# Side-chain swaps in an antibody Fv against an AraC/XylS-type helix-turn-helix protein

## The starting design

The starting design is an antibody Fv set against a largely helical target, an HTH AraC/XylS-type domain-containing protein from Actinomycetes, possibly represented by just one domain.

Target sequence: MVEAMHDNLGDSFTADDMARTAVFSKYHFIRLFRQTTGVTPGRFLAALRIQEAQRLLLATDLSVAEISQRVGYASVGTFSSRFKLRVGLSPSAYREQACSSGTA

Starting Fv: VH: DVQLVESGGGLVQPGGSRKLSCAASGFTFSEYNMHWVRQAPEMGLEWVAYIFDDGSETYYGDTVKGRFTISRDNPKNTLFLQMTSLRSEDTAMYYCARWEFTFTSPILALAYWGQGTSVTVSS VL: NIMLTQSPSSLAVSAGERVTMSCKSTQSLLLSQVNKNFLAWYQQKPGQSPKLLIYWASNRASGVPDRFTGSGSGTDFTLTINSVQPEDLAVYYCHQTIRGRTFGGGTKLEIK

The two are predicted to dock like this:
């Protein structure tokens, strides 16, 4: 019986590699990754999503909703709240600050 | 600016003990995992030890496991390496280094290093 | 445990020349879920501490000149210096952090 994984490791991580990997190996990978890097794979993925969101906000004119979807959030509300928590500004405010911060 | 300053090195006899310190400034020390890396004379780099930001977990290289203890005093912004049962192979420059992970800068690499402190194990 | 093998062990070039150096791993450093290779490059100039040059195999760290380029994936990685400058005299180390923490043996670059 294959045990289902329900944590915040991320659906894309689960969909691709877990289909090819035994469940026992997933626990070993998570523990080893955290031991090696100091963070869980889920926290690392969350940071990469925030970093990519920052890049898209500055480099494109995509809407916040489009960016949310591209970086892997099902809900723009969840994305915006997580982004504000980690970056200190809402996605819209972050984009707007970059436009206005070109002075002196 | 981020600064890391190691101290406590010097000459020690085989079998002896030595405690190294790394004083940190210019950042919130308690938010970062910290490493010790060493370099024997005219040799490459060897990872020694690593401690989580809250001190909850520690990890060691195979060559020092059981002999060295990494610790930190977050209120005093200081990282430590307690070395015991020293051997001539432990002769090296010892660096402390800051591991880089934040949600906005998830590098997962050693971006800031101290100048090092030298330990010589010789009779 | 992962071993990293760097080659050549040393080389000497004239300023302005293009330099490449290799880092090979016994196991893949790619985390396919995020398409990132957990390999970094460090520069250590004589008498100095190491300095981070490249993370995730190909991303330049802040302040690193664009003549430094990291490339490769999986088990084979390359650091390239497009037009070597006199201040690039150093030993270059690769470092992996996905399966333990291993440094390569280093490549010493000298300027003729």

Binder residues are prefixed H: (heavy) or L: (light) and numbered sequentially along each chain; target residues have no prefix. All structures and effects on binding are computed, the effects reflecting how a structure predictor rates the interface, and none is measured.

CDR-H3 lies along the target helix carrying R43, F44, A47 and Q51 and reaches R86 and V87. CDR-L1 and CDR-L2 meet a neighbouring patch around F33, F44 and L48. CDR-H2 and CDR-L3 address the stretch from R34 to G38, partly through hydrogen bonds to its backbone. Each candidate is built from, and compared with, the best design so far, called the working design.

## H:S105→Q + H:P106→I + L:V34→I

H:S105 has no stable contact, H:P106 rests against F44, A47 and Q51, and L:V34 against F44 and L48. The candidate scores above the start and becomes the working design. H:I106 keeps proline's partners and adds L48, L:I34 retains F44, and H:Q105 grazes Q51. New hydrogen bonds join H:N33 to the G38 backbone and the H:F103 backbone to Q51. Isoleucine may fill this greasy helical face better, though the three swaps cannot be separated.

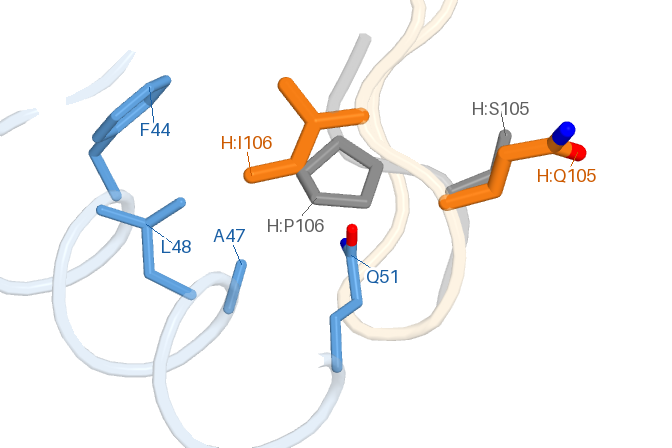
H:P106→I and H:S105→Q near F44, A47, L48 and Q51, with old side chains gray, new ones orange and target residues blue. Each close-up shows one of several predicted models, with close polar atoms joined by dashes; some don't hold up in repeat predictions, and the text doesn't count them.

## H:Y50→E

H:Y50 in CDR-H2 now hydrogen-bonds to the Q35 backbone, having left G38. Replacing it is predicted to strengthen binding, and the swap is kept. Glutamate makes no lasting contact, while H:F101 gains R43. Removing the ring may let the loops settle, but the contacts do not clearly explain the gain.

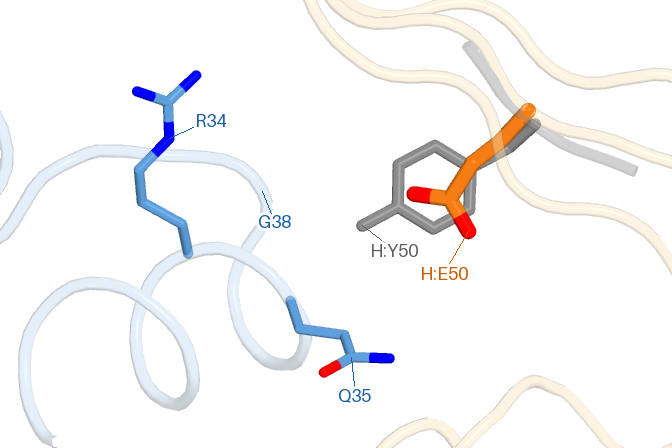
H:Y50→E with R34, Q35 and G38.

## H:I106→L + L:I34→S + L:I98→V

H:I106 covers F44, A47, L48 and Q51, L:I34 now only skims V2 and F33, and the L:I98 backbone bonds to T36. The candidate ranks far lower. Leucine loses Q51, serine lies against V2, valine preserves the backbone bond, and L:F38 leaves T37. Altered branching at H:106 or lost hydrophobic bulk at L:34 could be responsible.

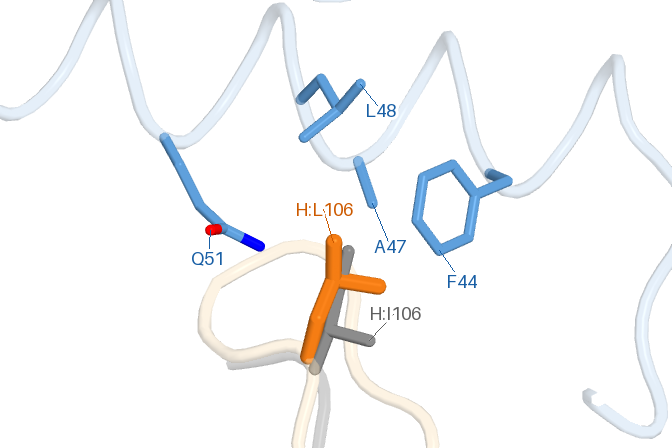
H:I106→L with F44, A47, L48 and Q51.

## H:T104→D + H:I106→P + H:L108→I

Within CDR-H3, H:T104 meets Q54 and V87, H:I106 sits on the F44 helix, and H:L108 touches T37. The modelled interaction gets much weaker. Aspartate makes only glancing contacts, proline gives up F44 and L48, and the H:F103 bond to Q51 disappears. H:I108 gains F44, but that apparently cannot offset poorer packing and a charge beside nonpolar V87.

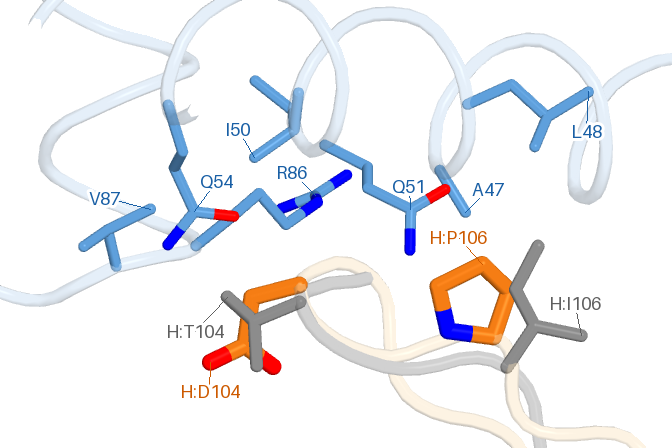
H:I106→P and H:T104→D among A47, L48, I50, Q51, Q54, R86 and V87.

## H:W99→Q + H:Q105→T + H:I106→P

H:W99 leans on T37 and bonds to its backbone, H:Q105 grazes Q51, and H:I106 spans F44 to Q51. Together the swaps are predicted to be very harmful. The complex cannot be modelled with confidence, so new contacts are unknown; shrinking two hydrophobic side chains at once is a plausible cause.

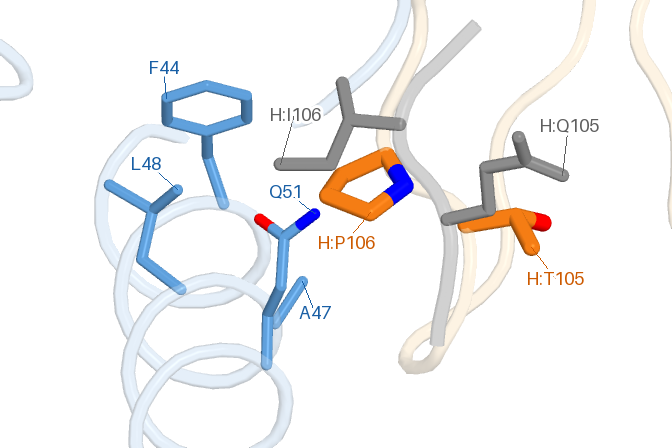
H:I106→P and H:Q105→T with F44, A47, L48 and Q51.

## L:N35→Y

L:N35 in CDR-L1 has no regular partner on the target. The swap is predicted to be harmless but no improvement, and is not adopted. Tyrosine merely brushes E3, suggesting that its ring finds little to bury here.

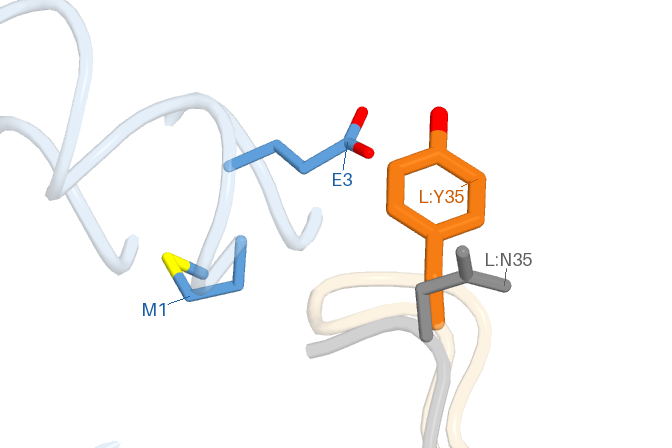
L:N35→Y near M1 and E3.

## H:S56→Y

H:S56 in CDR-H2 hydrogen-bonds to R34. The candidate ranks level with the working design, which stays. Tyrosine loses the bond and adds nothing, so this link seems dispensable, perhaps because water can replace it.

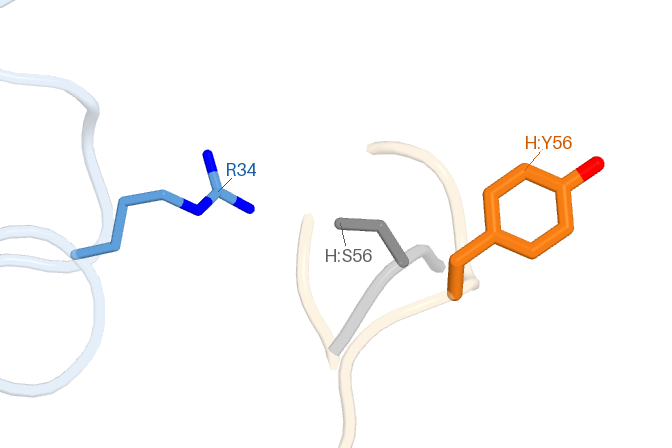
H:S56→Y beside R34.

## H:N33→Y + H:F103→L + H:L108→V

H:N33 bonds to the G38 backbone and H:L108 touches T37. H:F103 nestles among R43, A46, A47 and R86, its backbone bonded to Q51. This candidate scores far below the working design and yields no reliable placement. Crowding near G38 or reduced packing by CDR-H3 might each contribute.

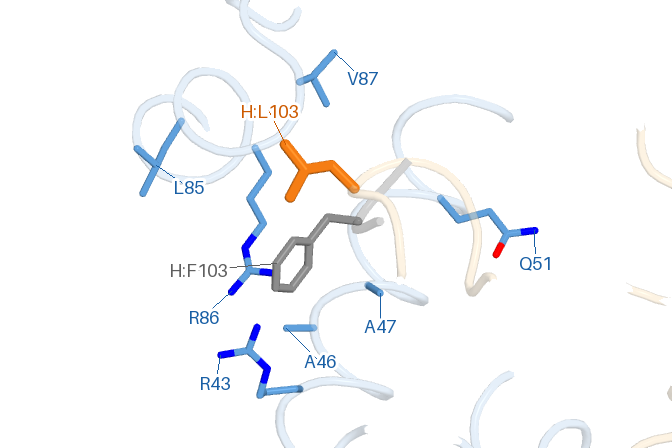
H:F103→L amid R43, A46, A47, Q51, L85, R86 and V87.

## L:S32→D

L:S32 in CDR-L1 lightly touches M1. Predicted binding is essentially unchanged, and serine is retained. Aspartate finds no partner, and a salt bridge elsewhere, from H:D53 to R43, lapses. Neither contact appears to matter much.

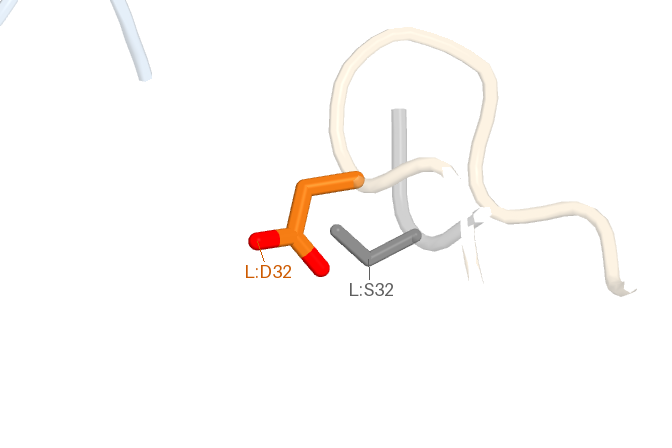
L:S32→D, with no target residue near enough to show.

## H:F52→T + H:E57→T + H:F101→Q

H:F52 covers R34 and G38, H:E57 forms a salt bridge with R34, and H:F101 lies across V39, R43, F44 and A47. The swaps are predicted to weaken binding greatly. H:T52 scarcely reaches R34, H:T57 loses contact, H:Q101 keeps only V39, and the H:F103 bond to Q51 goes. Polar side chains probably cannot replace the broad surfaces of two rings.

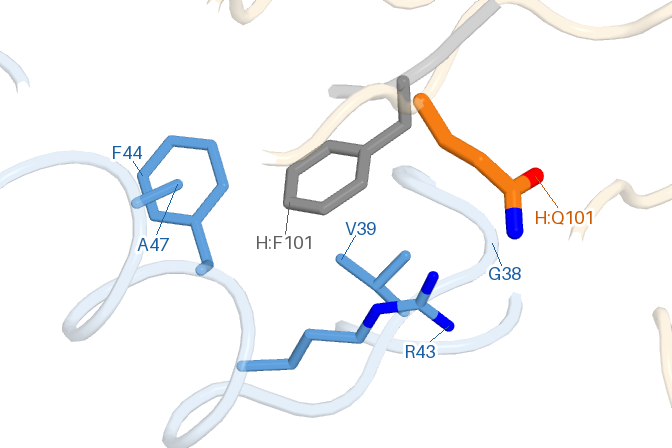
H:F101→Q with G38, V39, R43, F44 and A47.

## H:E57→V + L:L31→F + L:I98→V

H:E57 pairs with R34, L:L31 just reaches T36, and L:I98 bonds to T36 through its backbone. The modelled interaction gets stronger, and all three swaps enter the working design. L:F31 settles against F33, T36 and T37, while L:Q33 and L:I34 also close onto F33. L:V98 keeps the backbone bond. Both the H:E57 and H:D53 salt bridges vanish, so tighter CDR-L1 packing is the likeliest benefit, although no swap is isolated.

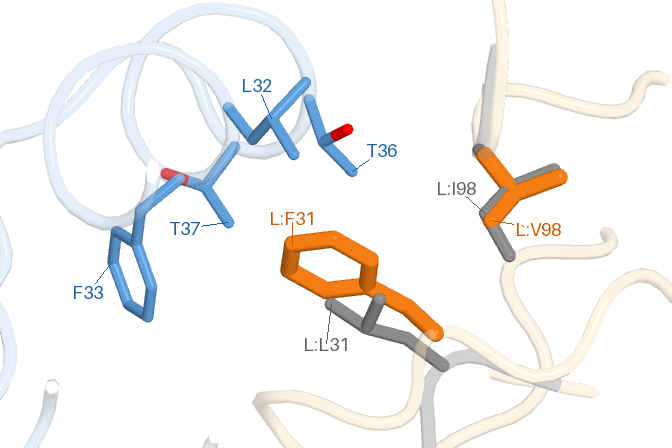
L:L31→F and L:I98→V with L32, F33, T36 and T37.

## H:W99→K

H:W99 supplies both packing and a hydrogen bond at T37. With lysine, the design ranks lower. The bond to the T37 backbone survives, but the packing goes, as does the L:R101 bond to the T36 backbone. Although H:D53 and H:E31 gain polar links to R43, the indole's bulk seems to count for more.

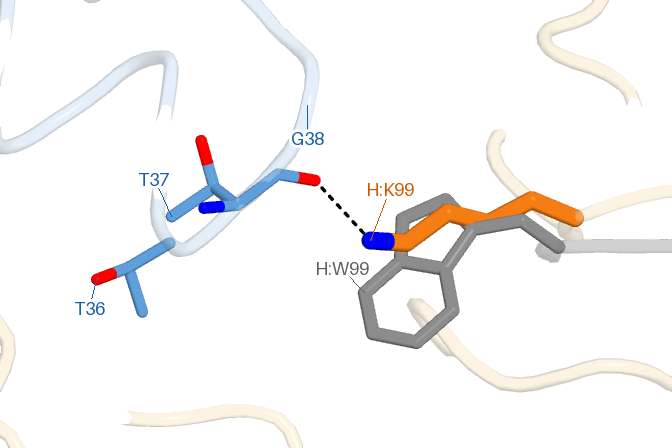
H:W99→K beside T36, T37 and G38.

## H:I106→E

H:I106 touches F44, A47, L48 and Q51. The swap is predicted to be harmful. Glutamate retains F44 and hydrogen-bonds to Q51 but abandons A47 and L48. That bond probably cannot repay the lost packing and the cost of a charge on a mostly nonpolar surface.

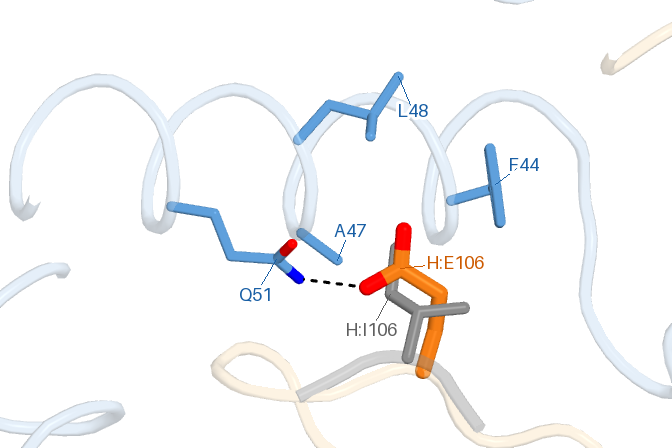
H:I106→E with F44, A47, L48 and Q51.

## H:N33→R + H:F103→S + L:Q33→N

H:N33 bonds to the G38 backbone and H:F103 sits between R43 and R86. L:Q33 lies against M1, F29 and F33 and shares a backbone hydrogen bond with V2. Predicted binding weakens sharply, and no dependable arrangement emerges. Losing the ring is one possible cause; a bulky arginine near G38 and a shorter reach at L:33 are others.

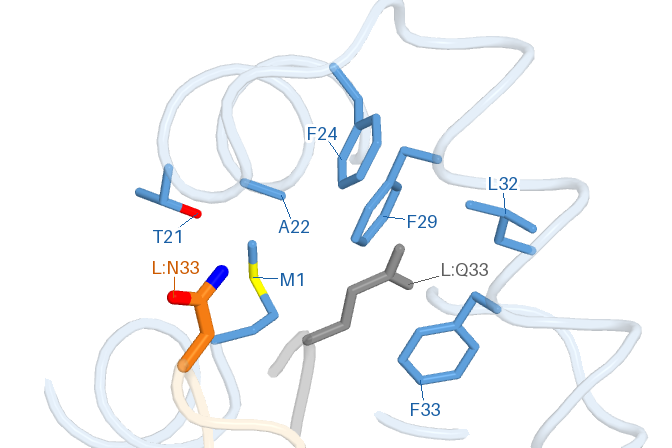
L:Q33→N, overlaid on the working design's pose, near M1, F29, L32 and F33.

## H:F101→L + H:I106→M + L:N35→L

H:F101 spans V39, R43, F44 and A47, H:I106 adjoins it at F44 and A47, and L:N35 brushes E3. The candidate falls far below the working design in rank. H:L101 holds only V39, methionine loses L48, and L:L35 stays marginal. All three replacements are hydrophobic, which suggests that shape matters as well as greasiness.

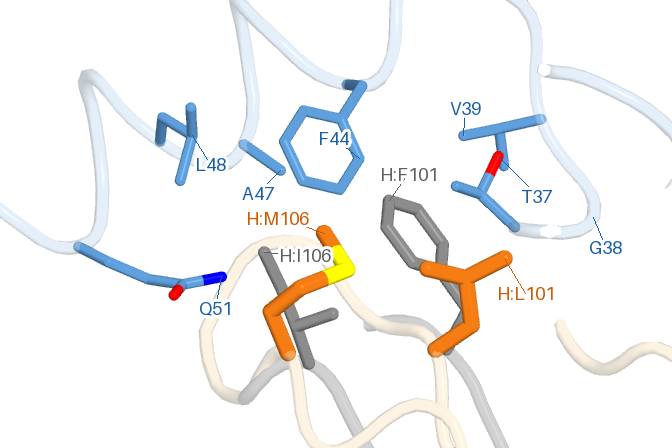
H:I106→M and H:F101→L with V39, F44, A47, L48 and Q51.

## H:F103→V

The H:F103 ring contacts R43, A46, A47 and R86, and its backbone bonds to Q51. Valine weakens the modelled interaction. It touches I50 and R86 but loses the other partners, and H:T104 slips from Q54. A short side chain seems unable to bridge the two helices as fully.

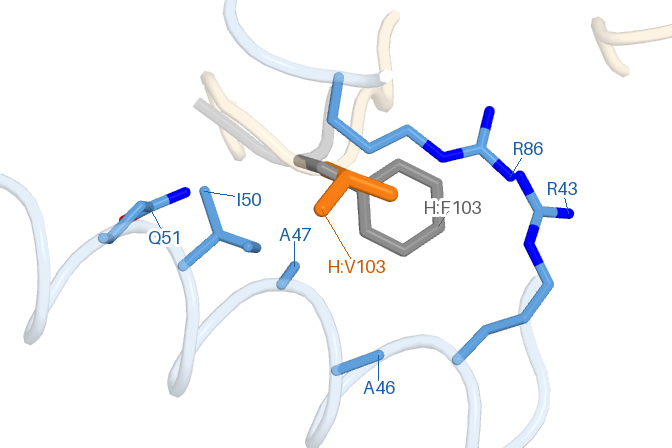
H:F103→V among R43, A46, A47, I50, Q51 and R86.

## H:W99→L + H:Q105→T + L:F31→L

H:W99 holds T37, H:Q105 skims Q51, and L:F31 rests on F33, T36 and T37. The result scores far below the working design. Both leucines make only faint contact, H:T105 still skims Q51, and L:Q33 loses F33 and its bond with V2. Removing two rings around T37 probably loosens both chains' hold.

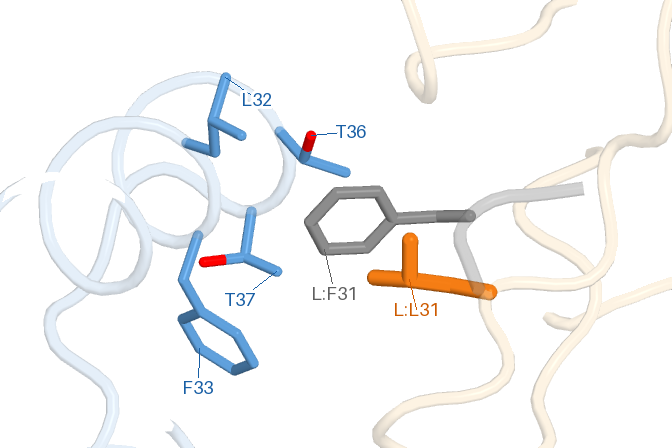
L:F31→L with L32, F33, T36 and T37.

## L:T97→S

L:T97 in CDR-L3 only grazes T36. The swap is predicted to be neutral and is not kept. Serine makes the same slight contact, so the methyl group appears to add little.

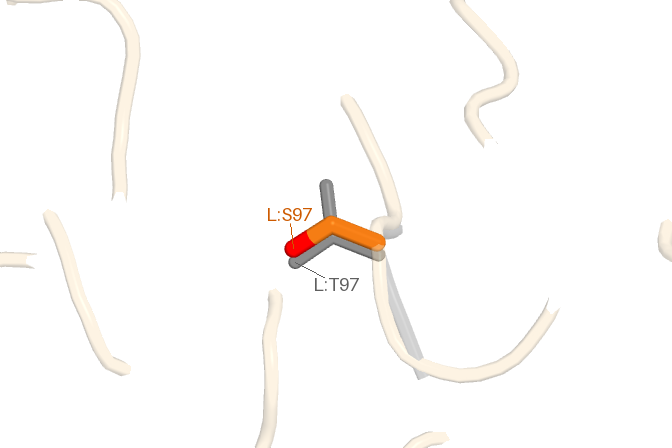
L:T97→S, with no target residue within drawing range.

## The best design and what the target favors

The best design carries H:Y50→E + H:E57→V + H:S105→Q + H:P106→I + L:L31→F + L:V34→I + L:I98→V. It ranks far higher than the start, and its interface is predicted with confidence.

Final Fv: VH: DVQLVESGGGLVQPGGSRKLSCAASGFTFSEYNMHWVRQAPEMGLEWVAEIFDDGSVTYYGDTVKGRFTISRDNPKNTLFLQMTSLRSEDTAMYYCARWEFTFTQIILALAYWGQGTSVTVSS VL: NIMLTQSPSSLAVSAGERVTMSCKSTQSLLFSQINKNFLAWYQQKPGQSPKLLIYWASNRASGVPDRFTGSGSGTDFTLTINSVQPEDLAVYYCHQTVRGRTFGGGTKLEIK

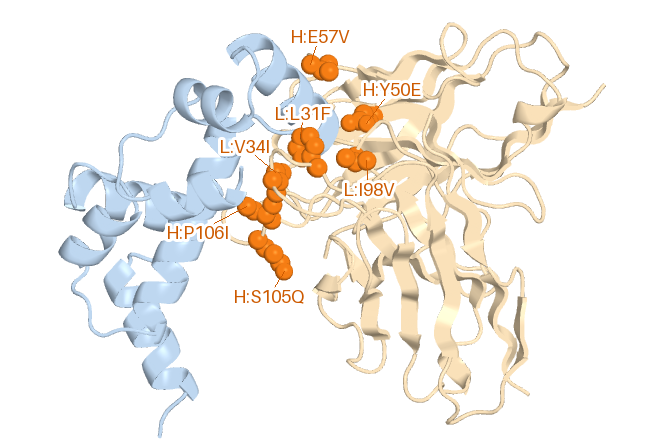
The whole final complex, with the target pale blue, the binder pale orange and side chains that differ from the start as orange spheres.

The predictions favor close hydrophobic packing from CDR-H3. Single swaps support tryptophan at H:99 against T37, phenylalanine at H:103 between R43 and R86, and isoleucine over a charged residue at H:106 on F44, A47 and L48. Combined swaps point, less directly, to rings at H:101 over V39 and F44, at H:52 over R34 and G38, and at L:31 beside F33 and T37. Hydrogen bonds to the target backbone from H:N33, H:W99 and L:R101 accompany this packing.

Salt bridges to R34 and R43 appear expendable: the best design has neither, and the H:D53 bridge returns in several lower-ranking candidates. Glutamate is preferred to tyrosine at H:50, while the swaps tried at H:56, L:32 and L:97, and tyrosine at L:35, make little difference. Above all, the predictions argue against shrinking the central aromatic side chains or trading hydrophobic contact for charge, even when a hydrogen bond is kept or gained.